# Building a Binder for a YigZ Family Protein, One Change at a Time

The target is a YigZ family protein from Anaerofustis, possibly a single domain of it.

Target sequence: MNYITINDNFENSIEIKKSNFITHLFSVTSVDEVNVYLEEIRKEHYKANHNCYAYIIGTNMEIKKSSDDGEPSMTAGRPILNAMEKNDLTNALIVVTRYFGGIKLGASGLIRAYSSSAGEVIKCAELVKKVYTTKIKISYDYSLHGKIETFLRSLGYKLDNAEFTDKVEYKVYVPIEDKEKFKEDLIALTNAKININEEDNIYIDEYLDK

Starting binder, the first parent: QDRKLSDEEEDELFEALMKIPAEVEDDEEGEKKFNREYYKLHLKFGQTNVYGPDGDFDDDEEFLELLQ

Here is the predicted structure of the unmutated complex.
């Protein structure tokens, strides 16, 4: 299963009608990690009016939770969660800490503020797609190298460097859904004069924006 | 004392809230209209815990009348 996440934590802040919204984005893979970060944020921001949050965990986004932390119902946690869902972001925790600035925002203003806070931290973060691949080792005679290299370049999959011994060997990271077609195309291209060996399945990183 | 909403009920309530017409920044009457619809939607779902600790709705006479 492919999924979108982050490799690194990020933080930013925005000001809306004199309230300061400090937003932390954390990479998490378990509820235990979420609870560790939440405890740290509560200690760091013990004077804050609200530490609102949402998280999503799992390659299929199986675990979701949000909290308004004393803000009016549905004005904080759900807007944060909604921003994460719109970006297909999982294995992440967003905490938005609000310091009240003396000007009330109302329910619509709060919803916009928490949505914007989550949206901005996600926009500034480097999202990465984790692509589930099979590492496929191919081995073939030198006479086929030009043909096979042209084929591999046309696909754009991740490659390790070729090894040159008595034969040419490549390791190719092939998305699970493409694996059978990749093998069929190689066999056809080479009149079956190629050795194809599947190795481990592994996630590789694909960065989504420039 | 409000009952816990199911995940489906929470989604329905939130989607309904997002359908309330968008308000232009600094439109006080639009903000008050939103707040009244926000409260009515929560009441429809049996939810009355709509205040934060800082009393965000306390200057809306029409809203305060709805609470009675």
């Amino acid at each position: 299963m492919n999924y979108i996440t982050i490799n690194d934590n990020f933080e930013n802040s925005i000001e809306i009608k004199k309230s300061n919204f400090i937003t932390h984005l954390f990479s998490v893979t378990s509820v235990d990690e979420v609870n560790v970060y939440l405890e740290e944020i509560r200690k760091e921001h013990y004077k804050a009016n609200h530490n609102c949050y949402a998280y999503i965990i799992g390659t299929n986004m199986e675990i979701k939770k949000s909290s308004d932390d004393g803000e009016p119902s549905m004005t904080a946690g759900r807007p944060i969660l909604n921003a994460m869902e719109k970006n297909d972001l999982t294995n992440a925790l967003i905490v938005v800490t609000r310091y009240f600035g003396g000007i009330k925002l109302g329910a619509s203003g709060l919803i916009r503020a928490y949505s914007s806070s989550a949206g901005e931290v996600i926009k500034c973060a480097e999202l990465v797609k984790k692509v589930y691949t099979t590492k496929i080792k191919i081995s073939y005679d030198y006479s086929l190298h030009g043909k096979i290299e042209t084929f591999l370049r046309s696909l754009g999959y991740k490659l390790d460097n070729a090894e040159f011994t008595d034969k040419v060997e490549y390791k190719v990271y092939v998305p699970i859904e493409d694996k059978e077609k990749f093998k069929e195309d190689l066999i056809a291209l080479t009149n079956a004069k190629i050795n194809i060996n599947e190795e481990d399945n592994i996630y590789i990183d694909e960065y989504l924006d420039k | 004392q409000d009952r816990k909403l199911s995940d489906e009920e929470e989604d329905e309530l939130f989607e309904a809230l997002m359908k309330i017409p968008a308000e232009v920044e600094d439109d006080e009457e639009g903000e008050k209209k939103f707040n009244r619809e926000y409260y009515k939607l929560h009441l429809k779902f049996g939810q009355t815990n709509v205040y934060g600790p800082d009393g965000d709705f306390d200057d809306d006479e029409e809203f305060l009348e709805l609470l009675q």

Nothing here was measured: the structures and the effects on binding are all a model's predictions.

## 1. D11->E

What happens if an acid on the binder's first helix gets longer by one carbon? In the parent, D11 forms a salt bridge with the target's R78, which sits on a target helix. Glutamate keeps the negative charge but holds it farther from the backbone.

Result: the change is predicted to leave binding about where it was, and the parent stays. E11 now makes only light contact with R78. The charge is still there to attract the arginine, which may be why so little is lost.

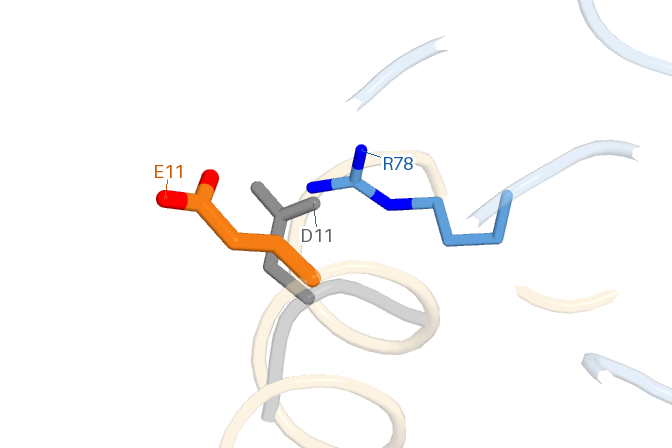
D11->E near the target's R78, with the old side chain in gray, the new one in orange and the target in blue. In every panel, a dashed line is a polar contact in that particular model; the text goes by what most predictions agree on, which may be fewer bonds.

## 2. L13->F and E31->R

Can a bigger hydrophobic residue and a reversed charge go in together? L13, on the first helix, rests against the target's M74. E31, on the second helix, pairs with the target's R112. The design puts phenylalanine at 13 and arginine at 31.

Result: predicted binding is about the same, so neither change is kept. F13 still covers M74, while R31 finds no lasting partner, as expected when a positive charge faces R112. L17 shifts from M74 to I111, and E10 and Y38 each lose a contact. The lost salt bridge seems to cost little, though the pair can't say what each change does alone.

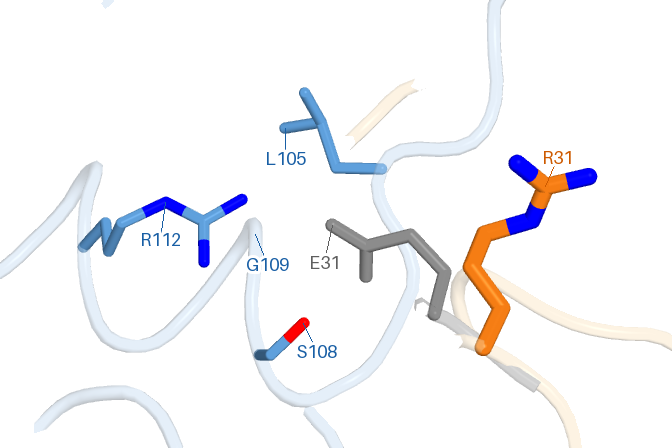
E31->R, with the target's L105, S108, G109 and R112.

## 3. D26->W and H42->W

Would two large aromatic rings find more surface to cover? D26, in the loop between the binder's helices, forms a salt bridge with the target's K17. H42, far along the second helix, hydrogen-bonds to S73 and lies against S73 and M74. Both become tryptophan.

Result: this design ranks far worse, and the parent stays. The model can no longer settle on how the binder sits. Tryptophan can't replace the charge that D26 offers K17, and it is much bulkier than histidine at 42. Either could be the problem, and this pair doesn't separate them.

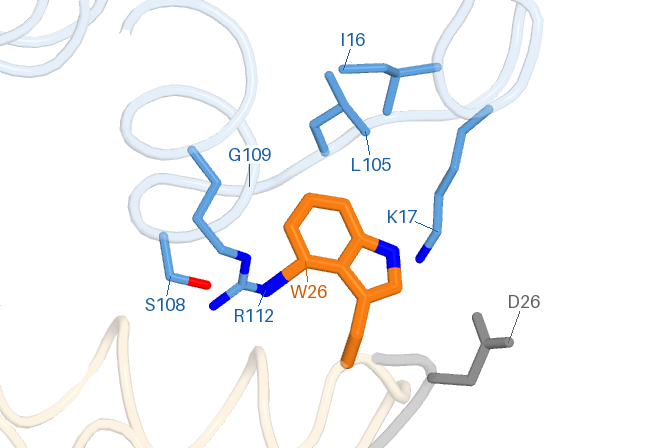
D26->W, with the target's I16, K17, L105, S108, G109 and R112.

## 4. D56->N

Does it help to remove a negative charge that sits near another one? D56, in the binder's C-terminal loop, lies close to the target's E71. Asparagine is almost the same size but neutral.

Result: predicted binding barely moves, and the parent stays. N56 lightly touches the target's K104, and the neighboring P53 loses its contact with H50. Neutralizing the residue should ease the repulsion from E71, but it also gives up a charge that could attract K104, so the two effects may cancel.

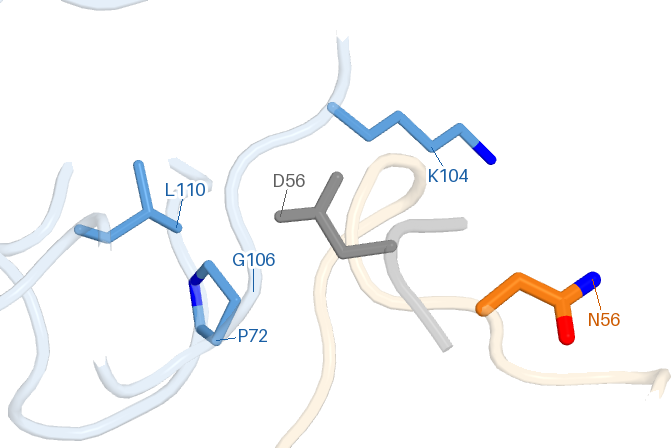
D56->N, with the target's P72, K104, G106 and L110.

## 5. E10->Q and F57->K

How much do a helix acid and a loop aromatic matter? E10 lies against M74 near the start of the first helix. F57, in the C-terminal loop, lies against the target's A107. The design swaps in glutamine and lysine.

Result: it ranks about level with the parent, which is kept. Q10 still rests on M74, so that contact doesn't seem to need a charge. K57 has no lasting contact, and Y38 loses its packing against S73. The ring at 57 apparently adds little in this parent, unless the other change hides a cost.

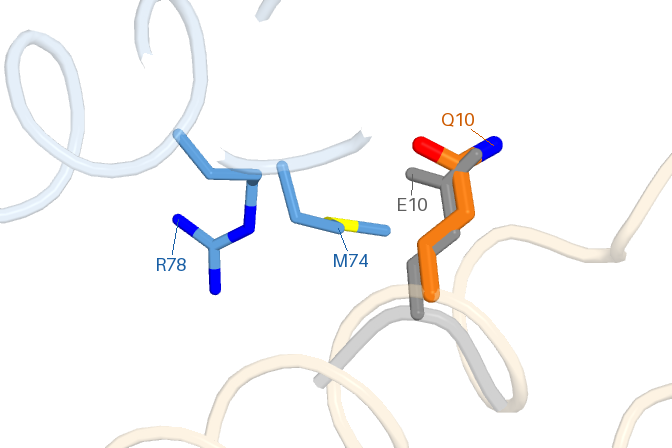
E10->Q, with the target's M74 and R78.

## 6. D54->M

Is the salt bridge in the C-terminal loop worth keeping? D54 pairs with the target's R98, which lies on a strand. Methionine is flexible and hydrophobic, with no charge to offer.

Result: the change is predicted to have little effect on binding, and the parent remains. M54 settles against nothing. Around it, P53 moves from H50 to P72, and H42 loses its contact with M74. The salt bridge may add little here, perhaps because a charge pair in a loop is easily replaced by water.

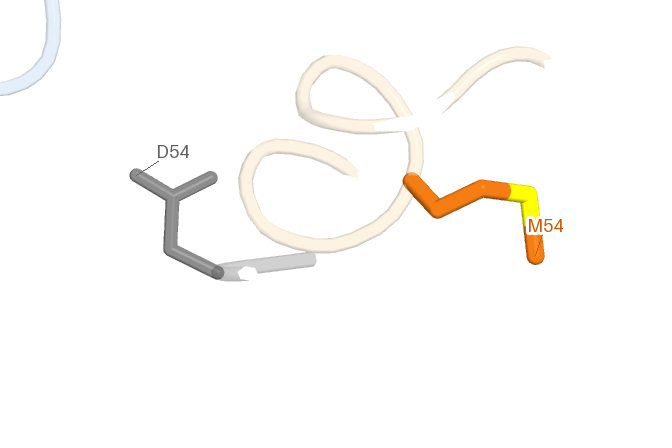
D54->M, with the old binder laid onto the new pose and no target residue close enough to be drawn.

## 7. G52->Q

Can a residue with no side chain be given one that reaches the target? G52 lightly brushes G70, E71 and P72, all in a target loop. Glutamine adds a long polar side chain.

Result: predicted binding is about the same, and glycine stays. Q52 itself only grazes P72. Nearby, D54 gains packing against K104 and a hydrogen bond to the backbone of L105, while H42 loses M74 and P53 loses H50. The gains and losses may roughly balance.

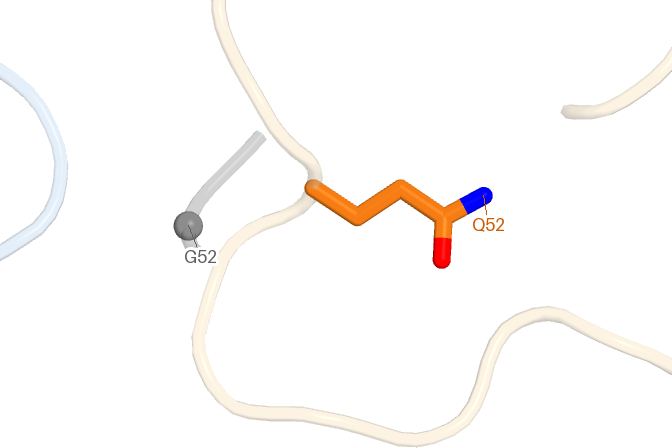
G52->Q, with the old binder laid onto the new pose and no target residue close enough to be drawn.

## 8. F14->I and D54->L

Does the first helix need an aromatic ring at 14, or will any hydrophobic residue do? F14 covers M74, R78, P79 and N82 of the target. It becomes isoleucine, while D54, the partner of R98, becomes leucine.

Result: the design ranks far worse, with no reliable placement of the binder, and the parent stays. Isoleucine is hydrophobic but smaller than phenylalanine and lacks its flat ring, so it may leave part of that patch uncovered. D54->M did little alone, which points toward position 14, but the pair doesn't prove it.

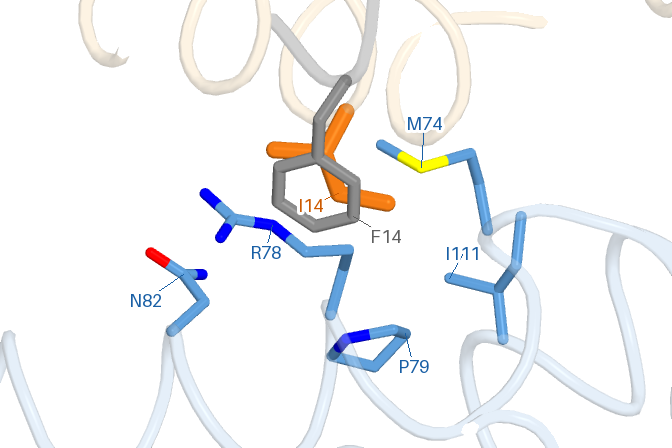
F14->I, with the target's M74, R78, P79, N82 and I111.

## 9. L13->F

What does the larger residue at 13 do without a partner change? L13 rests on M74, and phenylalanine offers that methionine a broader surface.

Result: binding is again predicted to be about the same, and leucine stays. F13 keeps the contact with M74 and L17 gains I111. In exchange, E10 loses M74, Y38 loses S73, and N35 loses its hydrogen bond to the backbone of A107. Both side chains are hydrophobic, which probably explains why the swap is tolerated.

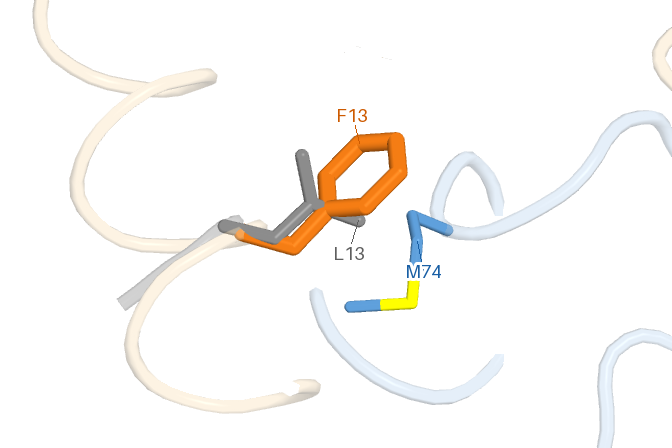
L13->F, with the target's M74.

## 10. E10->Y and L13->Q

What if the ring goes at 10 and the polar group at 13? In the parent, both E10 and L13 lie against M74. The design makes them tyrosine and glutamine.

Result: it ranks far worse, the modelled pose becomes unreliable, and the parent is kept. Glutamine is a poor substitute for leucine against a hydrophobic methionine, which may be part of the cause. The bulk of Y10 could matter too, and the two are not tested apart.

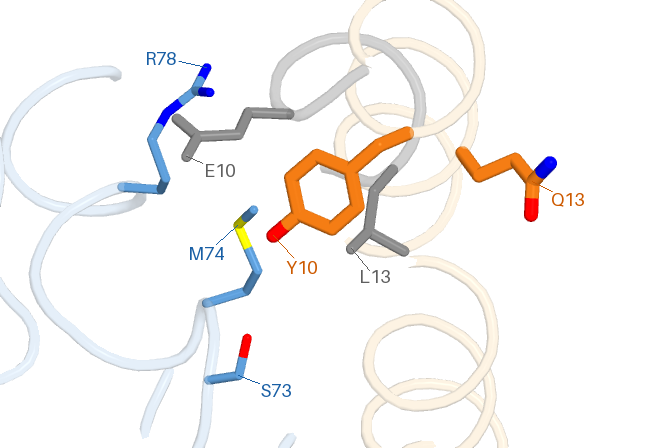
E10->Y and L13->Q, with the variant laid onto the earlier design's pose beside the target's S73, M74 and R78.

## 11. F34->D and Y38->E

Can the middle of the second helix carry acids in place of rings? F34 packs against A107, S108 and I111 on a target helix. Y38 hydrogen-bonds to the backbone of S73 and lies against S73, T75 and A107. They become aspartate and glutamate.

Result: this design is predicted to diminish binding severely, and the parent stays. No dependable pose remains. Two charged groups now face a surface that had been covered by rings, and burying charge without a partner is costly. How the loss divides between them is unknown.

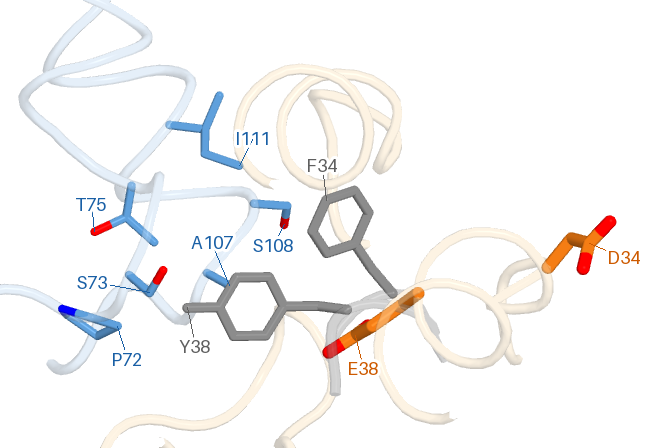
Y38->E and F34->D, with the variant laid onto the earlier design's pose beside the target's P72, S73, T75, A107, S108 and I111.

## 12. Y38->N and G55->Y

Is a small polar residue enough at 38 if a loop supplies a tyrosine instead? Y38 has the contacts just described, while G55 only brushes the target's K104. Asparagine goes in at 38 and tyrosine at 55.

Result: the design ranks far worse, again without a trustworthy pose, and the parent is retained. Asparagine can still hydrogen-bond, but it has no ring to cover T75 and A107. That is a likely reason, although the new bulk at 55 may contribute.

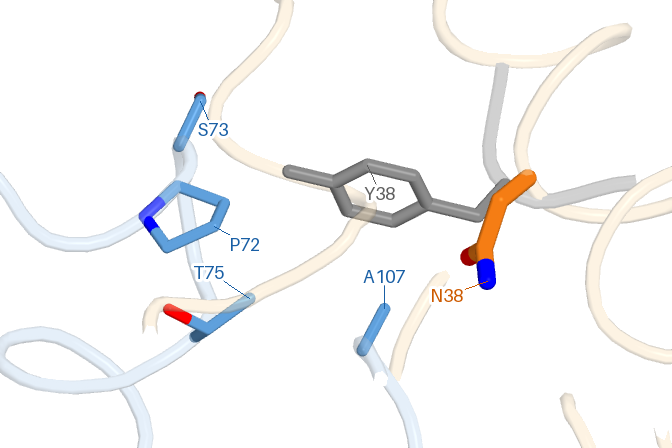
Y38->N, with the variant laid onto the earlier design's pose beside the target's P72, S73, T75 and A107.

## 13. F14->E

What happens when position 14 changes alone, to an acid? F14 still covers M74, R78, P79 and N82. Glutamate could attract R78, but it has no ring.

Result: the change is predicted to diminish binding greatly, and phenylalanine stays. The model finds no convincing pose. With nothing else altered, the loss belongs to this position. A charge near R78 evidently doesn't make up for the lost hydrophobic cover, at least in the model.

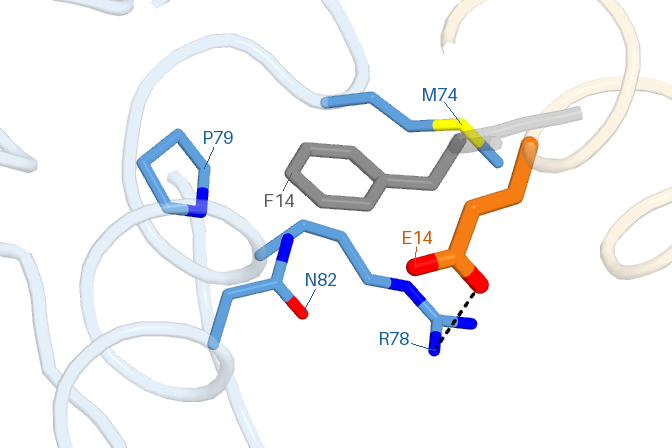
F14->E, with the target's M74, R78, P79 and N82.

## 14. E10->K and E31->Q

Can the binder do without two of its acids? E10 lies against M74, and E31 forms the salt bridge with R112. Lysine reverses the charge at 10, and glutamine removes it at 31.

Result: the design ranks better and becomes the new parent, carrying both changes. The contacts don't explain the gain: K10 only lightly touches M74 and R78, and Q31 only grazes L105. Nor can the credit be split, since the two changes arrive together.

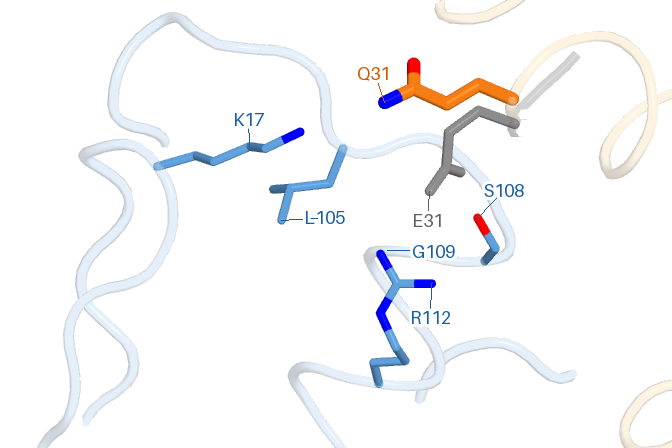
E31->Q, with the target's K17, L105, S108, G109 and R112.

## 15. G52->Q and F57->W

In the new parent, can the C-terminal loop take more bulk? G52 lightly touches G70 and P72, and F57 lightly touches A107. They become glutamine and tryptophan.

Result: the design ranks worse, so the parent with K10 and Q31 stays. W57 has no steady contact. Y51 gains P72 and D54 gains K104, but H42 loses M74 and G55 loses its backbone hydrogen bond to K104. The larger ring may fit poorly in the loop. G52->Q alone was neutral in the earlier parent, but that doesn't settle its role here.

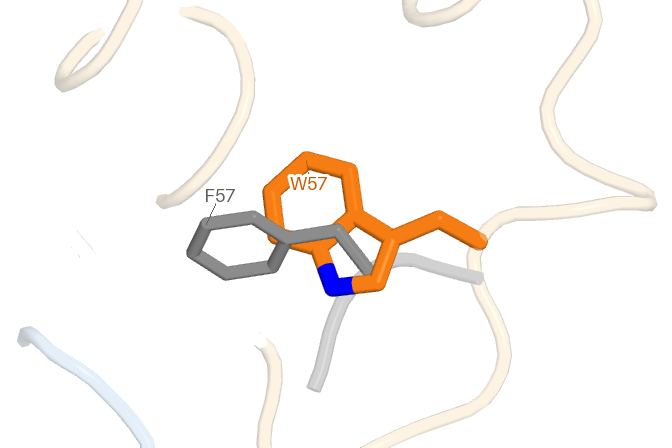
F57->W, with the old binder laid onto the new pose and no target residue close enough to be drawn.

## 16. D11->E

Does the longer acid behave the same way in this parent? D11 again forms its salt bridge with R78, and glutamate again keeps the charge.

Result: this time the change is predicted to diminish binding, and aspartate stays. E11 does hold the salt bridge with R78, but it also comes close to the target's E85. Repulsion between those two acids is a plausible cost, one not seen in the first parent.

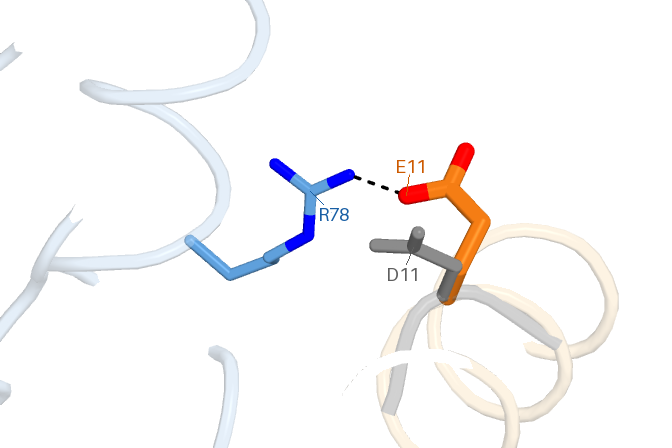
D11->E in the newer parent, with the target's R78.

## 17. P21->L

Can an idle position near the end of the first helix be put to work? P21 has no lasting contact with the target. Leucine is hydrophobic and more flexible, and it suits a helix better than proline does.

Result: the change is predicted to boost binding, and the design becomes the new parent, with L21 joining K10 and Q31. L21 lies against S108, I111 and R112. V24 gains a backbone hydrogen bond to R112, D26 packs against R112, and Q31 packs against L105. New hydrophobic cover over I111 is a likely source of the gain.

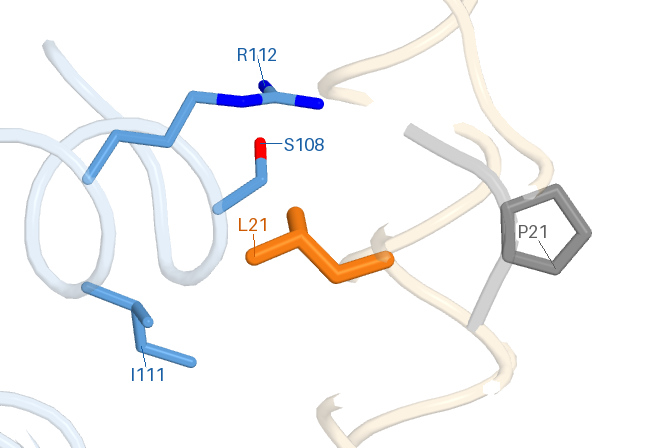
P21->L, with the old binder laid onto the new pose beside the target's S108, I111 and R112.

## The final design

The best design carries E10->K, E31->Q and P21->L. It ranks far better than the starting binder, and the model is confident of its interface.

Final sequence: QDRKLSDEEKDELFEALMKILAEVEDDEEGQKKFNREYYKLHLKFGQTNVYGPDGDFDDDEEFLELLQ

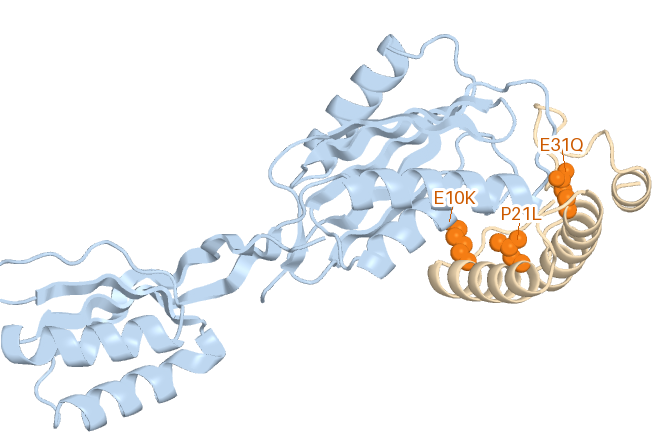
The whole final complex, with the target in pale blue, the binder in pale orange and the side chains that differ from the start as orange spheres.

## What this target wants from a binder

The predictions favor two helices that present mostly hydrophobic side chains, with polar groups placed among them. On the first helix, F14 is the clearest requirement. Glutamate there fails alone, and isoleucine fails in a pair, so a large aromatic ring looks best over M74, R78, P79 and N82. Position 13 accepts leucine or phenylalanine against M74, while glutamine appears only in a failed pair. At 21, leucine is favored over proline because it reaches S108, I111 and R112.

On the second helix, keep F34 against A107, S108 and I111, and keep Y38, which combines a ring with a hydrogen bond to the backbone of S73. Acids at both positions fail together, and asparagine at 38 fails alongside a loop change, so the individual costs remain uncertain.

Charge needs care. Aspartate at 11 suits R78, while glutamate ranges from neutral to worse depending on the parent. Lysine at 10 with glutamine at 31 is favored as a pair, for reasons the contacts don't reveal. Tryptophan at both 26 and 42 is best avoided, though either one might be to blame.

The C-terminal loop is more forgiving: single changes at 52, 54 and 56 do little in the first parent. That isn't a license for bulk, since tryptophan at 57 together with glutamine at 52 ranks worse. The predictions favor protecting the helix rings first, then looking for idle positions, like 21, where a hydrophobic side chain can reach the target.